# Nanobody variants against a Photorhabdus fascin domain

The target was a fascin domain-containing protein from Photorhabdus, possibly represented here by a single domain. The site lay across several strands and adjoining loops, with both hydrophobic and acidic side chains. All structures and outcomes reflect a model's predictions, and none was measured in a laboratory.

Target sequence: MALSEHTIALMADNGLYLSRFSQGKINYIQAGRYTLGTSSRYVMTLFDAYTIALRADNGLYLSRVARPGGNYIEAATLEVDASSTFTVEDVDDNVIALKADNGKYLTRLSIKGINYIKPDKTNMDGFCHFRLITLLE

Starting nanobody (VHH): QVQLQESGGGLVQAGGSLRLSCVASGRPFSSFNFVWFRQAPGKERKFVAAILGSSPFYAESVKGRFTISRDNAKNTVHLQMNSLKPEDTAVYYCHSASGREREEYWGKGTQVTVSS

Co-folded model of the target and the binder:
């Protein structure tokens, strides 16, 4: 039961936008673009004061997905479910952290030079900080 | 004892302005998000505006007319309502919640009446 929808972008601690990157059929979310393009825009659904979902430019929701190398955040689900809802915690002016359904914070993690977003941090730190930018629709 | 208290409601002519305040007391609320809802008689409670940390969000029906803001030093959230219309008539409720603290609170509401 949605309260509202808004178009946003999220910027990670490295100054790059969270963006959808396709690798075959997998749509990873990576802190990897310097400029705001369509793959860096999300429709945020607000369900209550701290619960959101994020729909990427491919029409799929950002979700926790288990892979052999651990959990990733991917644009992967057509409908909102527990894996695609996040708890918003305030960090600083226009800076938030997001907690996934596994109780862990979304964090930037560099693997072989690629800055993935993964739901892997139990204790919040600077790699979990995202600047929330409200965009015109 | 944690409390949210709304104020600033009243009777105003269409086209006028009101400024609602929601004062939170009983604990610090800096980590909390705030939402304004409104409820007209016989209707369901509707979202008006939210402030997630310092980031404001608005229902489409109020964009450009209403502004939500917060003053953490005073544990207060404001809703500046401009260009008021009769359809804005409702009881306005302040809601505050934190996913970190896993707590939520509701105020008792303040009446806003907009006459034509």
């Amino acid at each position: 039961m949605a309260l509202s929808e808004h178009t946003i972008a999220l910027m990670a601690d490295n100054g790059l936008y969270l963006s959808r990157f396709s690798q075959g059929k997998i749509n990873y979310i990576q802190a990897g673009r310097y400029t705001l393009g369509t793959s860096s825009r999300y429709v945020m659904t607000l369900f209550d004061a701290y619960t959101i979902a994020l729909r990427a430019d491919n029409g799929l929701y950002l979700s926790r997905v288990a892979r052999p190398g651990g959990n990733y955040i991917e644009a992967a689900t057509l409908e909102v479910d527990a894996s695609s809802t996040f708890t918003v915690e305030d960090v600083d002016d226009n800076v938030i952290a997001l907690k996934a359904d596994n109780g862990k914070y979304l964090t930037r993690l560099s693997i072989k030079g690629i800055n993935y977003i993964k739901p892997d941090k139990t204790n919040m730190d600077g790699f979990c900080h995202f600047r929330l930018i409200t965009l015109l629709e | 004892q944690v409390q949210l208290q709304e104020s600033g409601g009243g009777l105003v002519q269409a086209g006028g302005s009101l400024r609602l305040s929601c004062v939170a007391s009983g604990r610090p609320f800096s980590s909390f998000n705030f939402v304004w809802f409104r409820q007209a008689p016989g209707k369901e409670r509707k979202f008006v505006a939210a402030i997630l940390g310092s980031s404001p969000f608005y229902a489409e029906s109020v964009k450009g007319r209403f502004t939500i803001s917060r003053d953490n030093a005073k544990n207060t959230v404001h809703l500046q309502m401009n260009s008021l219309k009769p359809e804005d008539t409702a009881v306005y409720y302040c809601h505050s919640a934190s996913g970190r603290e896993r707590e939520e609170y509701w105020g008792k509401g303040t009446q806003v009446t907009v006459s034509s």

Numbering runs sequentially along each chain and follows no antibody scheme. Every mutation was made in the binder, on the best design at that point, called the working design.

At the start, binder framework residues Phe37 and Phe47 rested on target Leu3, and CDR1 met target Ala49. CDR2 stretched from target His6 to Asn94, while CDR3 reached target Tyr50, Glu89 and Asp90.

## The Ala49 and His6 patches

With Asn33→Val + Tyr58→Ser engineered into the binder, the target was predicted to find it a far looser partner. In CDR1, Asn33 had hydrogen-bonded to the backbone of target Ala49. Valine packed against that residue and target Leu46, but its side chain cannot form such a bond. Ser58 in CDR2 lost tyrosine's faint contact with target His6. New CDR1 contacts with target Val88, Asp90 and Ile96 evidently did not compensate.

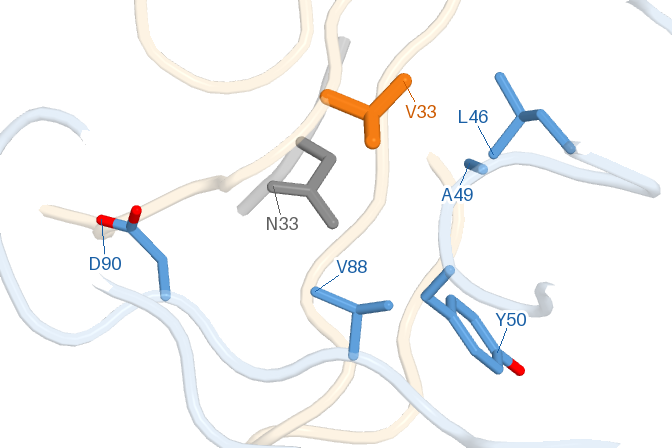
Asn33→Val near target Leu46, Ala49 and Tyr50, with the old side chain gray, the new one orange and target residues blue. In every panel, a dashed line is a polar contact in that particular model; the discussion ignores those that don't recur across predictions.

Val35→Trp + Gly99→Val, when placed in the working design, shifted predicted binding very unfavorably. Val35 had rested on target Ala49, and Gly99 in CDR3 had grazed target Tyr50 and Thr87. No reliable pose emerged. Both mutations added bulk, so crowding at either position was plausible.

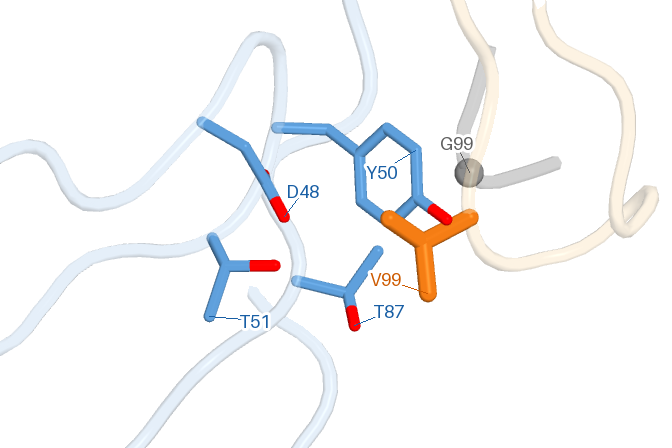
Gly99→Val, laid onto the earlier pose, near target Asp48, Tyr50 and Thr87.

Given Phe57→Met + Arg102→Asp, the variant was expected to fall far short of the working design. Its placement on the target was uncertain. Phe57 in CDR2 had covered target His6, Met44 and Leu132, which flexible methionine may fit less well. Arg102 in CDR3 had no steady contact, but reversing its charge could be costly near an acidic surface. The starting design was kept.

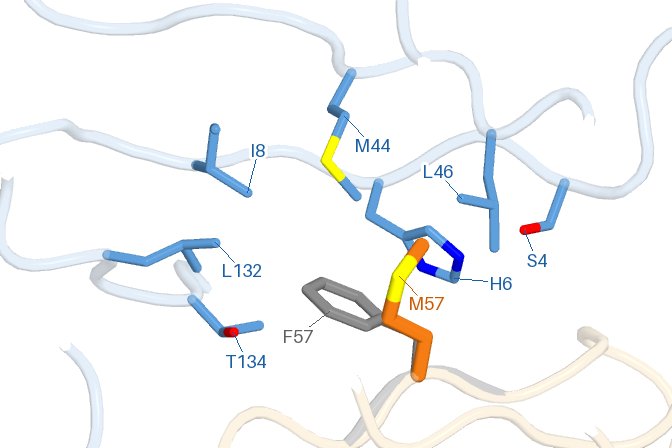
Phe57→Met, laid onto the earlier pose, near target His6, Met44 and Leu132.

## CDR2 and the Asp93–Asn94 loop

Predicted binding improved after Leu52→Ile + Ser55→Met. Position 52 moved its packing from target Leu46 to Ala49. Met55 gave up serine's hydrogen bond to target Asn94 and lay against that residue and target Leu132, while binder Phe57 lost its Leu132 contact. A close approach between like charges, binder Glu60 and target Glu137, also disappeared. Either the repacking or the reduced repulsion may have helped, and both mutations entered the working design.

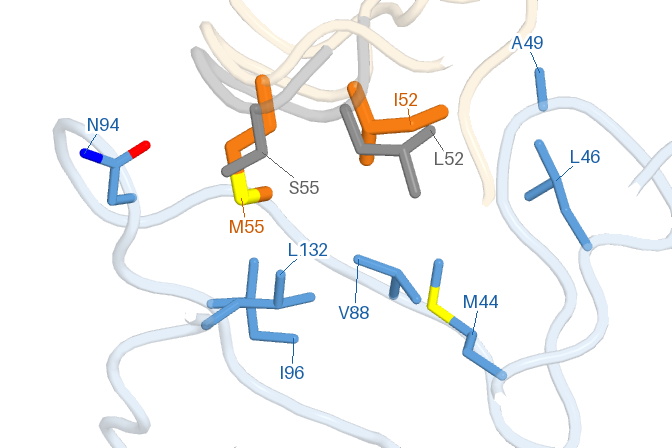
Leu52→Ile + Ser55→Met near target Leu46, Ala49, Asn94 and Leu132.

Predicted affinity for the Ile52→Pro + Ser54→His variant went down sharply, and the complex could not be modelled with confidence. Ile52 had touched target Ala49, while Ser54 now only skimmed target Asp90, Asp93 and Asn94. Proline may have distorted CDR2, or histidine may have been too large beside the target loop.

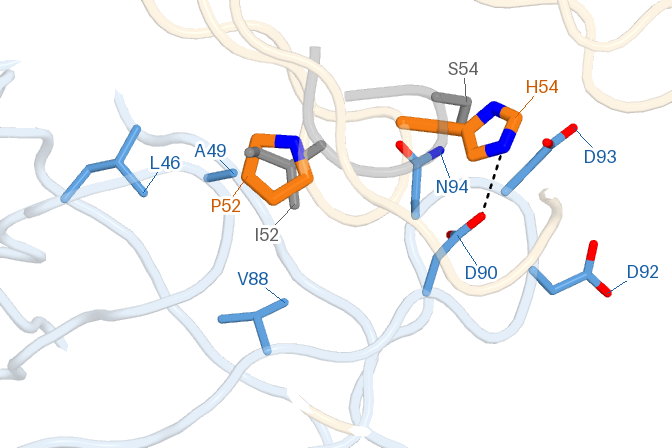
Ile52→Pro + Ser54→His near target Ala49, Asp93 and Asn94.

Once Gly53→Gln + Met55→Thr was introduced, the target was predicted to find the binder a tighter partner. Gln53 packed against target Asp90, which glycine had hardly reached. Thr55 restored the hydrogen bond to target Asn94 and kept contact with Leu132, a dual role suited to its hydroxyl and methyl groups. Binder Ser31 also met target Asp90, and binder Ser54 formed hydrogen bonds with target Asp93, including one between backbones. Both mutations were carried forward.

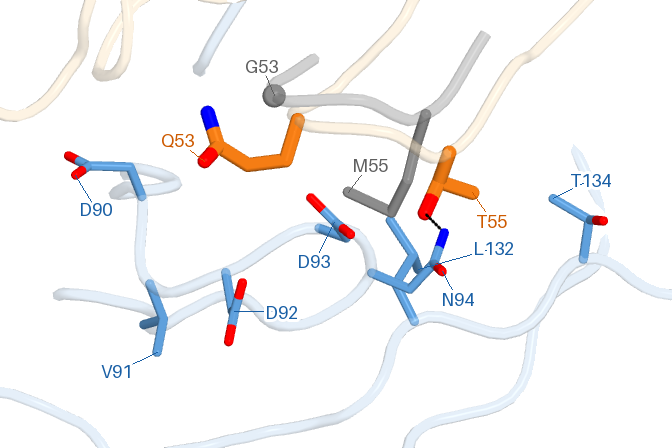
Gly53→Gln + Met55→Thr near target Asp90, Asn94 and Leu132.

Ser54→Gly + Phe57→Leu, placed in that working design, shifted predicted binding favorably. Gly54 lost serine's other contacts with target Asp93 but kept the backbone pairing, and its backbone also hydrogen-bonded to target Asn94. Glycine's conformational freedom may have eased this fit. Leu57 stayed on target His6 and Met44 but gave up Leu132 and Thr134, while binder Arg102 settled against target Tyr50. The pair was retained.

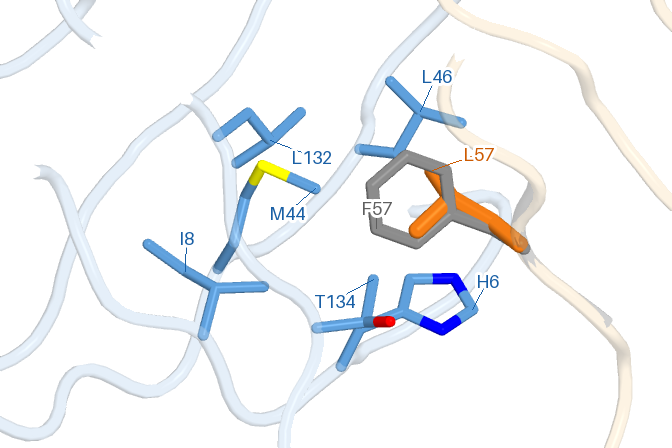
Phe57→Leu near target His6, Met44, Leu132 and Thr134.

## CDR3 and the flanking contacts

Given Ala97→Arg + Arg102→Asn, the variant was expected to bind much less well than the working design. Both original CDR3 residues had packed against target Tyr50, and no dependable pose remained. Arginine may not have fitted alanine's space, while the shorter asparagine may have failed to reach the ring.

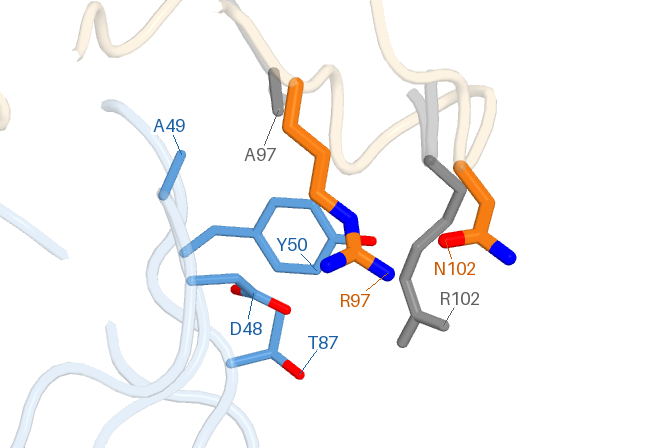
Ala97→Arg + Arg102→Asn, laid onto the earlier pose, near target Ala49 and Tyr50.

Modelled binding deteriorated greatly after Asn33→Phe + Gly54→Met, leaving the binder's position unresolved. Asn33 had bonded to the backbone of target Ala49, and Gly54 to target Asp93 and Asn94. Large nonpolar side chains probably suited such close, polar contacts poorly, although the two effects could not be separated.

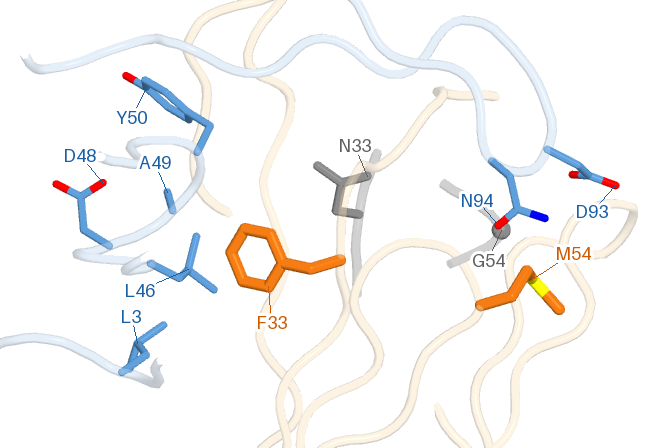
Asn33→Phe + Gly54→Met near target Ala49, Asp93 and Asn94.

Predicted affinity for the Pro56→Ser + Arg100→Lys variant fell steeply. Position 56 in CDR2 only brushed target Thr134 with either residue. Arg100 had formed salt bridges with target Glu89 and Asp90 and a hydrogen bond to the Asp90 backbone, whereas lysine scarcely reached Asp90. This suggested that arginine's broad guanidinium group mattered beyond its charge. Losing proline may also have contributed, since CDR2 rearranged and Gly54 lost its pairing with target Asp93.

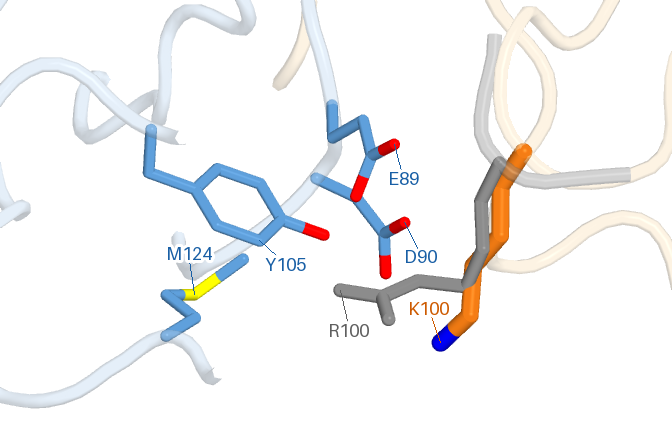
Arg100→Lys near target Glu89 and Asp90.

With Val35→Leu + Leu57→Gln, the binder was predicted to be a much looser partner for the target. Leu35 still touched target Ala49, but binder Asn33 no longer packed there. Gln57 kept target His6 and gained a hydrogen bond to Ser4, while losing Met44. Binder Ile52 also moved from target Leu132 to Leu46. The new polar contacts, including some from binder Gln53, apparently did not make up for the disturbed packing.

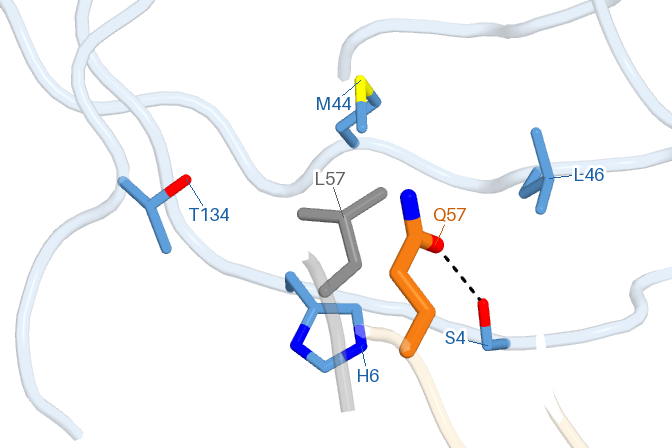
Leu57→Gln near target Ser4, His6 and Met44.

Gly54→Ser + Gly99→Ala shifted predicted binding unfavorably relative to the working design. Ser54 hydrogen-bonded to target Asp93 but lacked glycine's backbone bonds to Asp93 and Asn94. Ala99 packed against target Tyr50, which glycine had only grazed, while binder Arg102 lost that contact and Ile52 left target Leu132. Even small side chains seemed able to unsettle these loops, and the working design was unchanged.

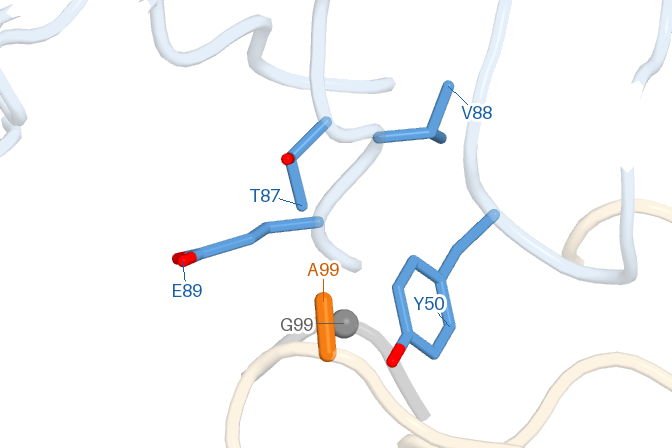
Gly99→Ala near target Tyr50, Thr87 and Glu89.

## The acidic stretch and neighboring hydrophobic surface

Given Ser30→Leu + Leu57→Glu, the variant was expected to trail the working design by a wide margin. It had no well-defined pose. Ser30 in CDR1 had lain at the fringe of target Asp90, an unpromising neighbor for leucine. Glutamate would have brought a charge to the largely nonpolar contact that Leu57 made with target His6 and Met44.

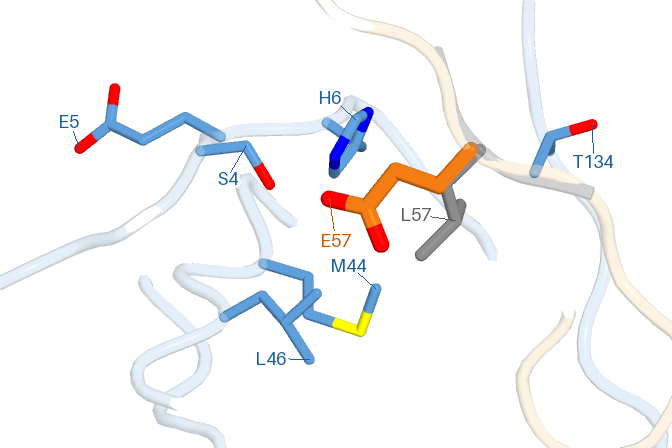
Leu57→Glu, laid onto the earlier pose, near target His6 and Met44.

Predicted binding worsened severely after Gly54→Glu + Gly99→Asp, and no trustworthy complex was obtained. Gly54 had paired with target Asp93, and Gly99 had sat near target Glu89. Each mutation thus put an acid beside a target acid, probably adding repulsion to the loss of glycine's flexibility.

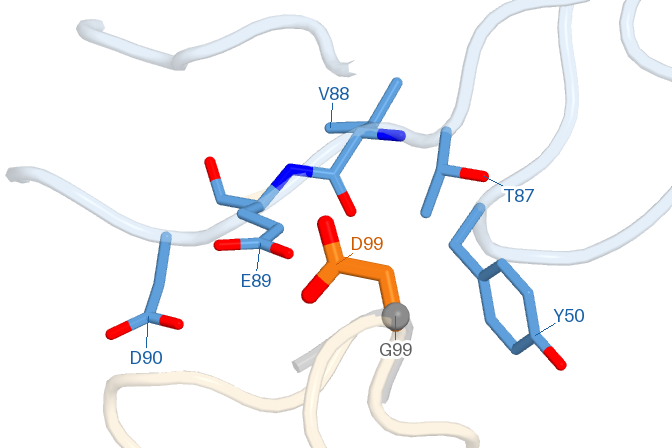
Gly99→Asp, laid onto the earlier pose, near target Tyr50, Glu89 and Asp90.

Predicted affinity for the Ile52→Phe + Leu57→Pro variant dropped markedly, with no settled binding mode. In the working design, Ile52 lay against target Leu132 and Leu57 against His6 and Met44. An aromatic ring may have overfilled the first space, while proline would have shortened the second side chain and constrained the backbone.

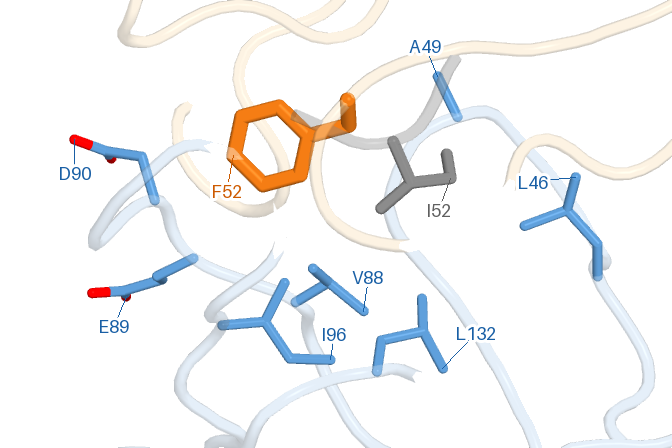
Ile52→Phe, laid onto the earlier pose, near target Leu46, Ile96 and Leu132.

If given Ala50→Pro + Thr55→Pro, the binder was expected to hold the target far more loosely. Its pose became uncertain. Ala50 in CDR2 had made only slight contact with target Leu46, but Thr55 had linked target Asn94 and Leu132. Proline lacks both threonine's hydroxyl and a backbone NH, so either substitution could have disrupted CDR2.

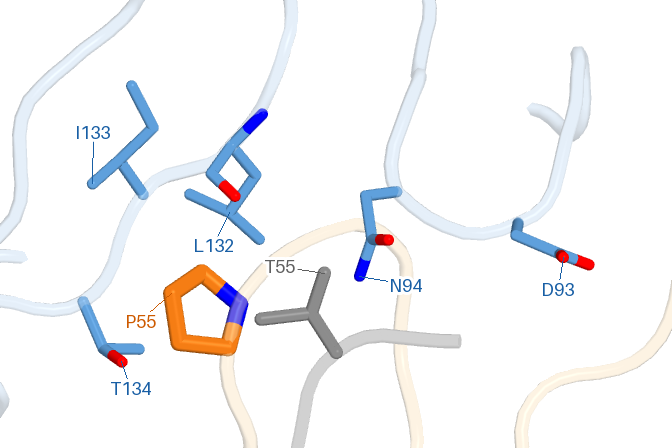
Thr55→Pro, laid onto the earlier pose, near target Asn94 and Leu132.

Ser31→Pro + Gln53→Arg, when added to the working design, moved predicted binding strongly in the unfavorable direction. Both original residues had packed against target Asp90, and the variant could not be placed reliably. Arginine might have been expected to suit this acidic stretch. Its length or a proline-induced change in CDR1 could have interfered, but the contacts did not reveal the cause.

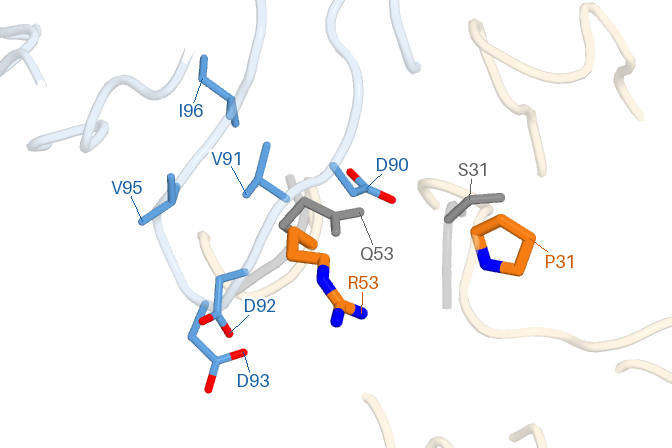
Ser31→Pro + Gln53→Arg near target Asp90, Asp92 and Asp93.

Given Tyr58→Trp + Gly99→Leu, the variant was expected to fall well below the working design, and its orientation was undetermined. Tyr58 had only grazed target His6, and Gly99 target Tyr50 and Thr87 through Glu89. Such light contact did not necessarily mean spare room, and either larger residue may have crowded its surroundings.

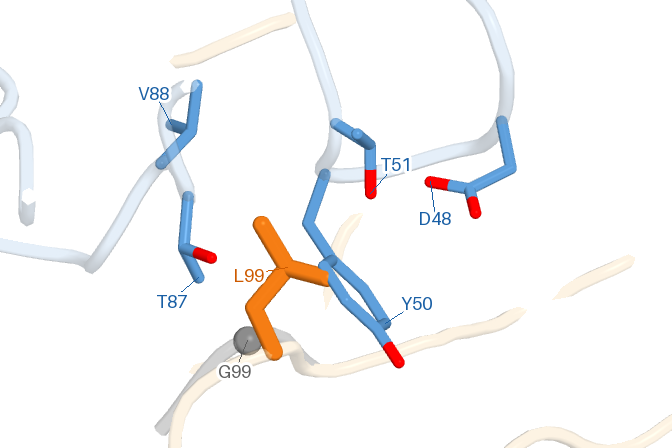
Gly99→Leu, laid onto the earlier pose, near target Tyr50, Thr87 and Val88.

## The resulting interface

The best design carried Leu52→Ile + Gly53→Gln + Ser54→Gly + Ser55→Thr + Phe57→Leu, all in CDR2. It was predicted to bind far better than the starting nanobody, with a confidently modelled interface.

Final sequence: QVQLQESGGGLVQAGGSLRLSCVASGRPFSSFNFVWFRQAPGKERKFVAAIIQGTPLYAESVKGRFTISRDNAKNTVHLQMNSLKPEDTAVYYCHSASGREREEYWGKGTQVTVSS

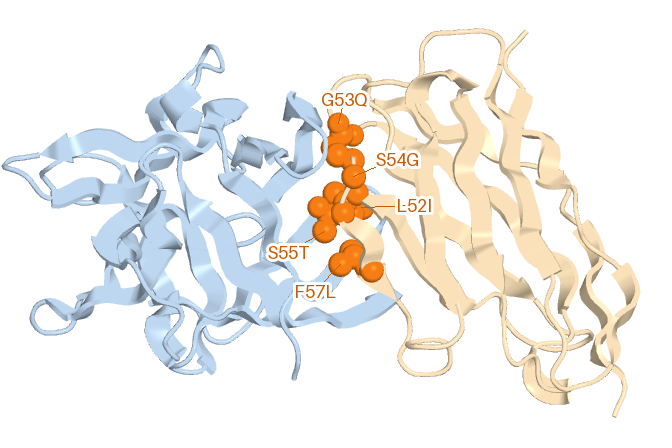
The whole final complex, with the target pale blue, the binder pale orange and side chains that differ from the start shown as orange spheres.

## What the target wants from a binder

Because mutations were tested in pairs, preferences at single positions remain inferences. The predictions favored a CDR2 fitted closely to the target's Asp93–Asn94 loop. There, Gly54 supplied backbone hydrogen bonds, Thr55 combined a hydroxyl for target Asn94 with packing on Leu132, and neutral, polar Gln53 joined Ser31 against target Asp90. Branched aliphatic residues suited the flanks, with Ile52 on target Leu132 and Leu57 on His6 and Met44.

Elsewhere, the predictions favored keeping Arg100 for target Glu89 and Asp90, hydrogen-bonding Asn33 and compact Val35 for target Ala49, and Ala97 and Arg102 for target Tyr50. Framework Phe37 and Phe47 covered target Leu3 but were never varied.

The predictions disfavored variants with added bulk at binder positions 35, 54 or 97, any tested replacement of Gly99, or new prolines in CDR1 or CDR2. The same held for acids facing the acidic stretch, polar residues or methionine at position 57, and lysine in place of Arg100.